Our target is a DUF4878 domain-containing protein from Rhodoferax: MHFTFKPLHILFATGTLLMLSACGGAPSEGDIKTAIEKQMTAEAKGMAQMGGKQASDMMKNLLPEIKSVKKIGCKEDGEKAYKCDVEMEVSQMGNTNKGIAPIRFVKGSDGWIASK

We start from this nanobody: EVQLVESGGGLVQAGGSLRLFCAASGFNIDDYLVAWLRQAPGKRREWVALITFLGFTLYADSVKDRFTISRDNAKNTVSLQMNSLKPEDTAIYFCARYDNSGNILWGQGTQVTVSS

The structures and binding effects here are all computed predictions, and they may be mistaken. Residues are numbered sequentially along each chain, with no antibody scheme.

Let's walk around the site. A helical stretch of the target presents E43, M47 and M50, met by binder L33, L50 and I104 respectively, with help from framework residues L37 and W47. In CDR2, binder F53 reaches from target Q39 to the terminal K116, while binder L54, F56 and L58 cover mostly hydrophobic surface. Binder D30 and D31, in CDR1, also meet target K116. Each mutant is built on the running best, initially this nanobody.

## Mutant 1: F53L and F56L

We begin with two CDR2 phenylalanines becoming leucines. Binder F53 lies against target Q39, E43, A114, S115 and K116, and binder F56 against target P64 and V90.

Swapped into the running best, the pair severely impairs predicted binding. No reliable bound arrangement emerges. Leucine may be too small to replace a broad ring, but we cannot say which mutation is responsible.

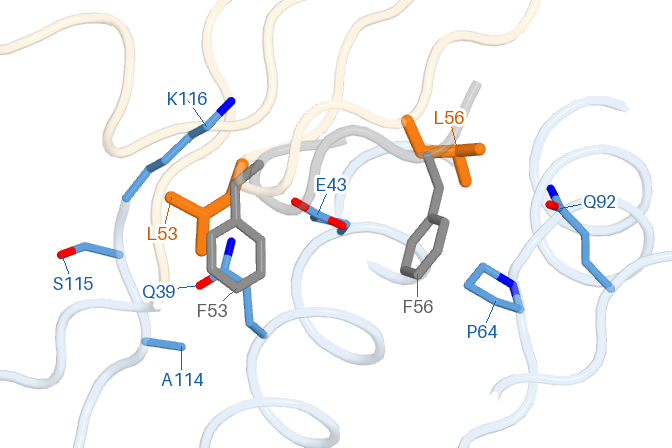
Binder F53L and F56L, old side chains gray and new ones orange, with target residues including Q39, P64 and K116 in blue. Each close-up shows one of several predicted models, with close polar atoms joined by dashes; the text counts only contacts that most of the models share.

## Mutant 2: D31N

Binder D31, in CDR1, hydrogen-bonds to the backbone of target K116. Asparagine keeps its size and removes its charge.

The prediction for D31N is improved binding, and it becomes the running best. N31 retains the hydrogen bond and rests against target S115 and K116, while binder D30 gains a salt bridge to that lysine. Removing one of two adjacent negative charges may let the loop settle better.

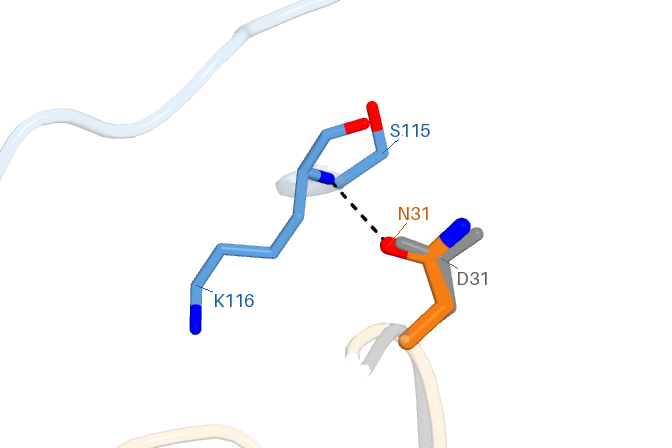
Binder D31N with target S115 and K116.

## Mutant 3: A35T

At the end of CDR1, binder A35 touches target M50. Here it becomes threonine.

When A35T is introduced, the modelled complex is about as tight as before, so alanine stays. T35 still meets the methionine, apparently with room for its extra bulk. New contacts from binder T52 to target L63 and binder Y98 to target Q49 bring no evident benefit.

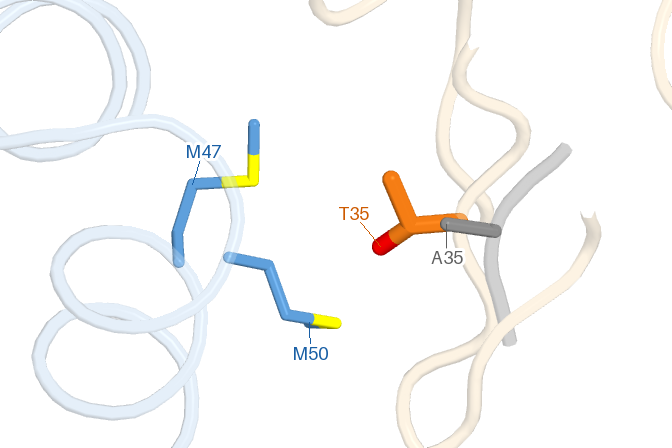
Binder A35T with target M47 and M50.

## Mutant 4: F53E

Now glutamate replaces binder F53, which sits against target Q39, A114, S115 and K116 and makes backbone hydrogen bonds with target E43 and K116.

With F53E, the nanobody is expected to bind far less strongly, and we keep phenylalanine. The mutant cannot be placed on the target with confidence. It probably suffers from losing the ring, and perhaps from bringing negative charge near target E43.

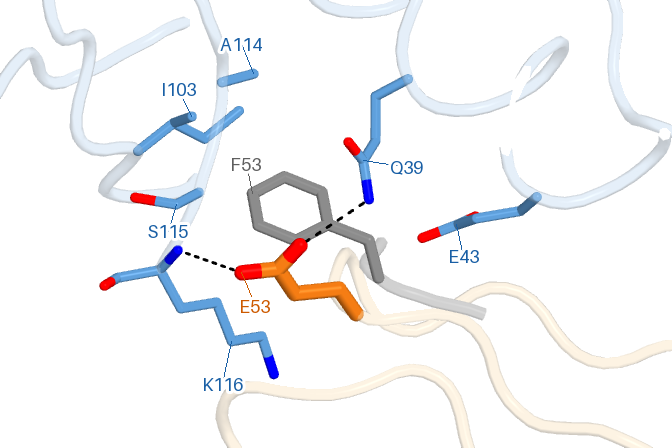
Binder F53E with target Q39, E43, I103 and A114 through K116.

## Mutant 5: L54N and Y59R

In CDR2, binder L54 contacts M88 on a target strand, while binder Y59 only grazes target M58. They become asparagine and arginine.

The computed outcome is a large loss of binding, and neither mutation is kept. There is no dependable complex to inspect. A polar amide plausibly suits the methionine poorly, though the new arginine could also contribute.

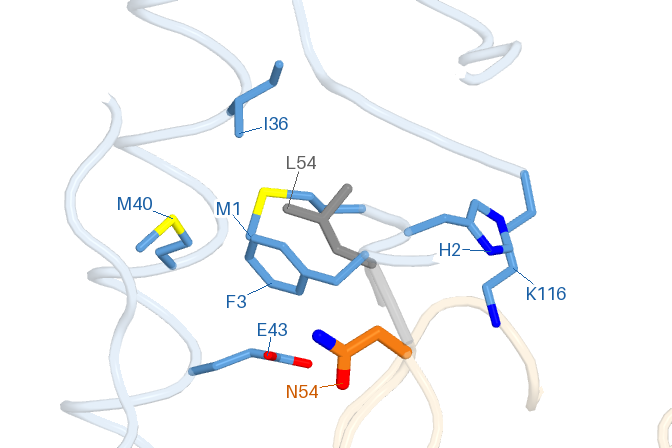
Binder L54N with target residues including I36, M40 and E43.

## Mutant 6: N31W and F56Y

Binder N31, beside target S115 and K116, becomes tryptophan. Binder F56, resting on target P64, becomes tyrosine.

Introduced into the running best, these mutations produce a large loss in predicted binding, so we drop both. W31 preserves the asparagine's contacts and Y56 adds target Q92. Among other shifts, binder N100 leaves target A42. These contacts do not explain so large a loss, and neither mutation is isolated here.

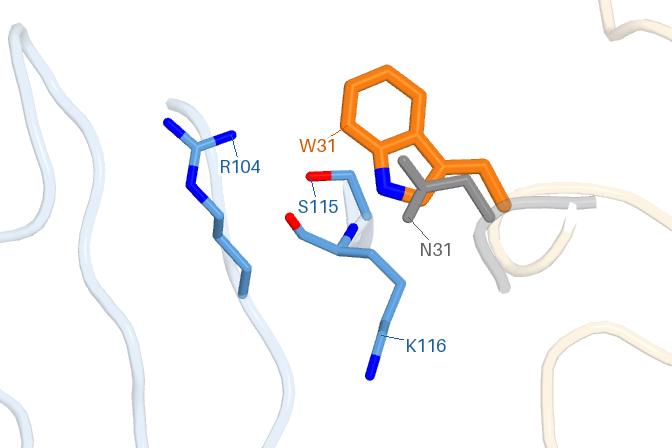
Binder N31W with target R104, S115 and K116.

## Mutant 7: L33K

Binder L33, in CDR1, lies across target E43 and M47. Lysine offers a positive charge beside that glutamate.

Swapped into the running best, L33K sharply impairs modelled binding, and leucine stays. No trustworthy pose is found. The likely lesson is that burying a charge beside methionine costs more than a possible salt bridge repays.

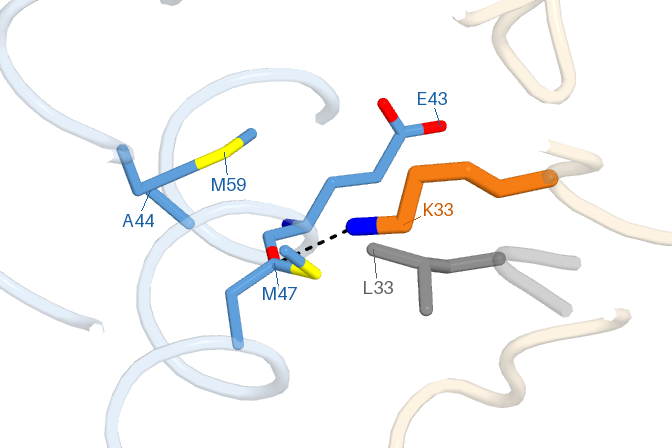
Binder L33K with target E43, A44, M47 and M59.

## Mutant 8: G55S and L58I

Back in CDR2, binder G55, with no steady target contact, becomes serine. Binder L58, against target M59, L62 and L63, becomes isoleucine.

For this pair the model gives improved binding, and both are carried forward. S55 brushes target K116, and I58 touches target L63. Binder W47 moves from target M58 to M59, and binder R71 no longer sits close to target K116. Less repulsion between those positive charges might help, but we cannot credit either mutation alone.

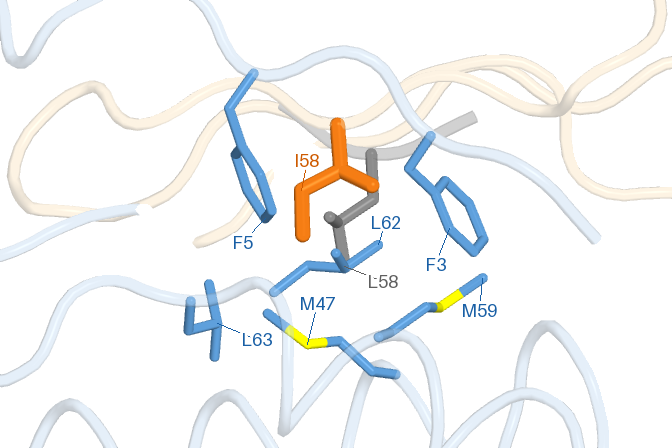
Binder L58I with target residues including M47, M59, L62 and L63.

## Mutant 9: F53Q

Binder F53 still spans target Q39 and A114 through K116. This time it becomes neutral glutamine.

When F53Q is introduced, the predicted complex is far weaker, with no convincing placement, and phenylalanine remains. Charge alone therefore seems unlikely to explain F53E. Both results, and the earlier leucine pair, fit a need for the aromatic ring.

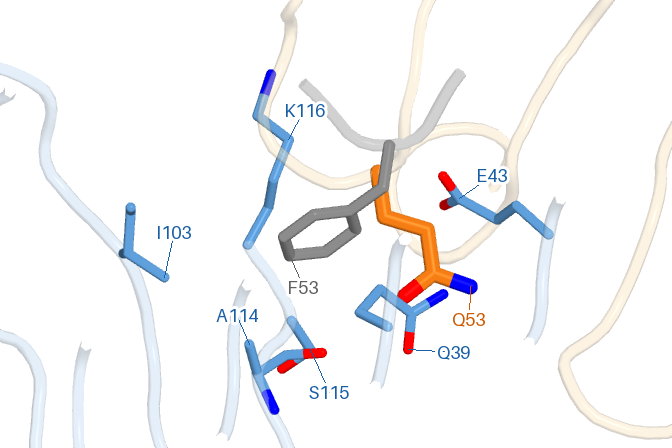
Binder F53Q with target Q39, E43, I103 and A114 through K116.

## Mutant 10: S55F

Binder S55, in CDR2, only skims target K116. Phenylalanine offers much more surface.

Given S55F, the nanobody is predicted to bind much less strongly, so serine stays. The ring does lie against the lysine, but the whole binder shifts. Binder L54 gains target I36 and I103, while binder A35 loses target M50 and binder W47 trades target M59 for M58. The bulk seems to force a poorer fit.

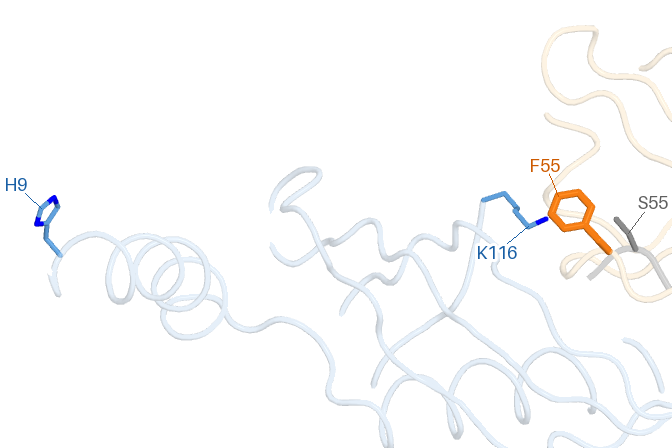
Binder S55F with target H9 and K116.

## Mutant 11: L50F

At the start of CDR2, binder L50 touches target M47. It too becomes phenylalanine.

The outcome of L50F is a predicted gain in binding, giving a new running best. F50 reaches target M47, M50 and M59. Binder W47 adds target G51 and A55, and binder L54 adds target I103. Flexible, polarizable methionines fit well around aromatic rings, so phenylalanine probably fills this patch more fully.

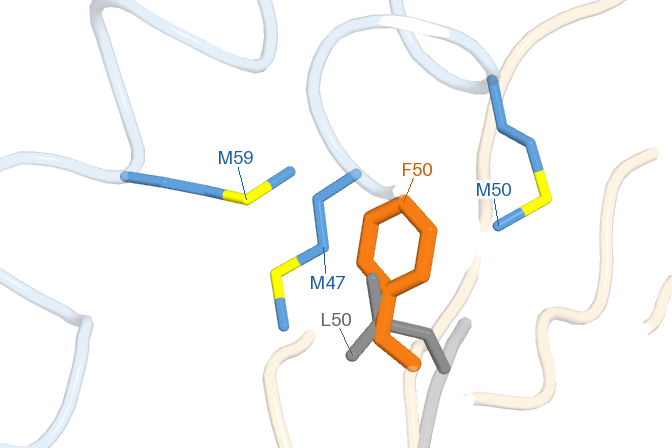
Binder L50F with target M47, M50 and M59.

## Mutant 12: I104V

In CDR3, binder I104 leans on target M50. Valine is one carbon smaller.

Introduced into the running best, I104V produces no net change in computed binding, and we retain isoleucine. V104 still reaches the methionine, and binder Y98 now joins it, so that carbon appears dispensable.

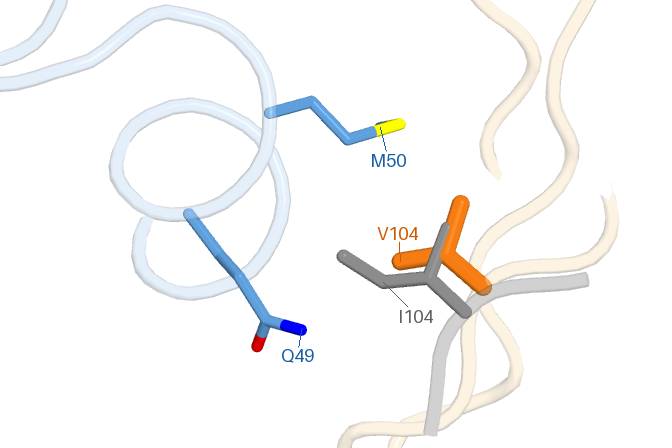
Binder I104V with target Q49 and M50.

## Mutant 13: N31Y

Binder N31, hydrogen-bonded from CDR1 to the backbone of target K116, now becomes tyrosine.

Swapped in, N31Y impairs predicted binding, and asparagine stays. Y31 keeps the bond and lies against target S115 and K116. However, binder W47 and F50 lose target M59, and binder F53 loses target I103. A large ring here may disturb packing elsewhere, which would also fit the mutant containing N31W.

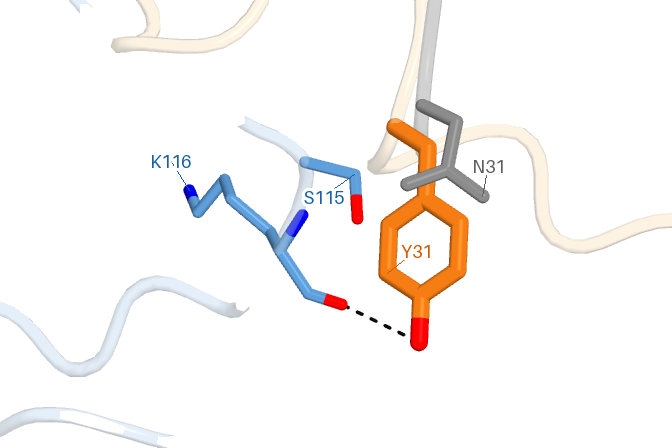
Binder N31Y with target S115 and K116.

## Mutant 14: I58L

Binder I58, in CDR2, currently touches target M47, M59 and L62. This mutation restores the original leucine.

The prediction for I58L is essentially unaltered binding, so isoleucine stays. L58 meets target M58, and binder D30 loses its salt bridge to target K116 without evident net cost. This hints that G55S mattered more in the earlier pair, although the binder has since acquired F50.

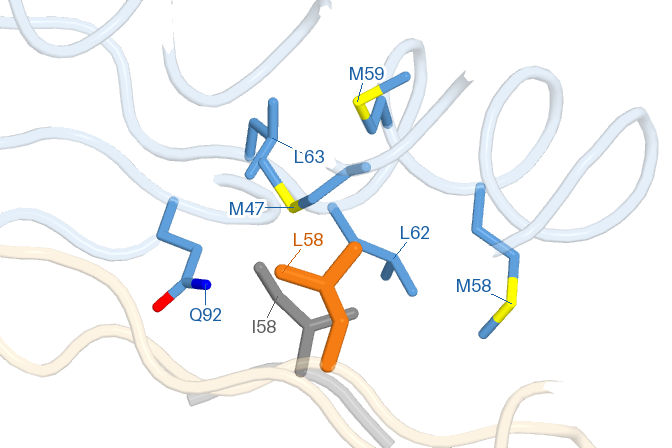
Binder I58L with target residues including M47, M58, M59 and L62.

## Mutant 15: T52K

Binder T52, in CDR2, makes only glancing contact with target E43 and M47. Lysine can reach farther.

When T52K is introduced, the modelled complex is much weaker, and we keep threonine. Yet K52 contacts both residues and forms a salt bridge with the glutamate. Perhaps crowding, or stripping water from the charges, outweighs that attraction; the contacts alone do not tell us.

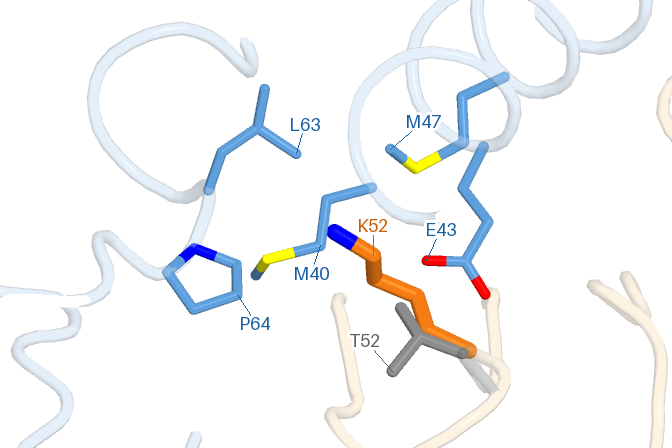
Binder T52K with target M40, E43, M47, L63 and P64.

## Mutant 16: A35T and T52N

Binder A35, against target M50, again becomes threonine. Binder T52, at the edge of target E43 and M47, becomes asparagine.

With both mutations, the nanobody is expected to bind less strongly, and neither is kept. T35 holds target M50 and N52 hydrogen-bonds to target E43, but binder D30 loses target K116 and binder W47 loses target M59. A35T alone is neutral in an earlier background, so suspicion falls tentatively on T52N.

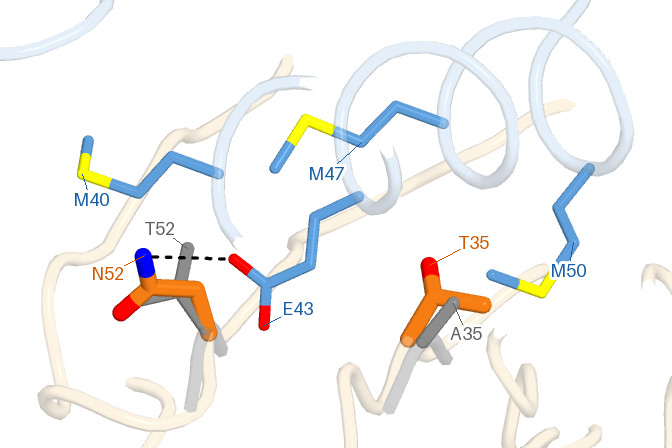
Binder T52N and A35T with target M40, E43, M47 and M50.

## What this target wants

The overall best carries D31N, L50F, G55S and L58I. It has a confidently modelled interface and is predicted to bind far better than the starting nanobody.

Here is its sequence: EVQLVESGGGLVQAGGSLRLFCAASGFNIDNYLVAWLRQAPGKRREWVAFITFLSFTIYADSVKDRFTISRDNAKNTVSLQMNSLKPEDTAIYFCARYDNSGNILWGQGTQVTVSS

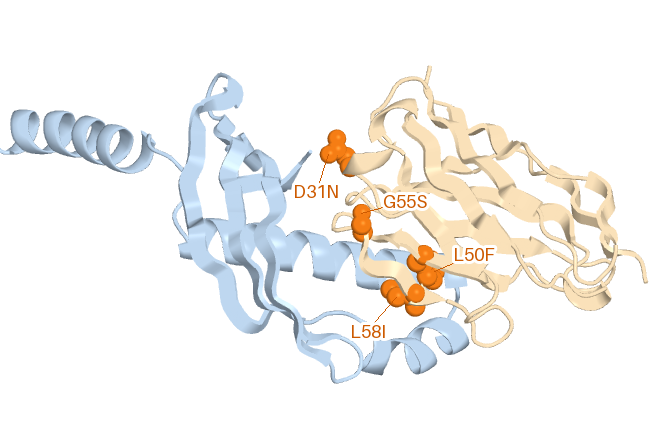
The whole final complex, target pale blue and binder pale orange, with side chains that differ from the start as orange spheres.

The predictions favor hydrophobic cover over target M47, M50 and M59, with phenylalanine at binder position 50, surrounded by binder L33, A35, L37, W47, I58 and I104. Conservative mutations at binder positions 35, 58 and 104 appear tolerated.

They also favor keeping the ring of binder F53 between target Q39 and the target's C-terminus. Binder L54 and F56 cover target M88, I103, P64 and V90, though the case for keeping them rests on paired mutations. Near target K116, the preference is for compact, neutral polar residues: asparagine at binder position 31 and, less certainly, serine at 55.

The predictions argue against large rings at binder positions 31 and 55, polar replacements at 53, and lysine at 33 or 52. Threonine remains the preferred residue at binder position 52, where neither mutant with a new polar bond to target E43 is predicted to bind as well.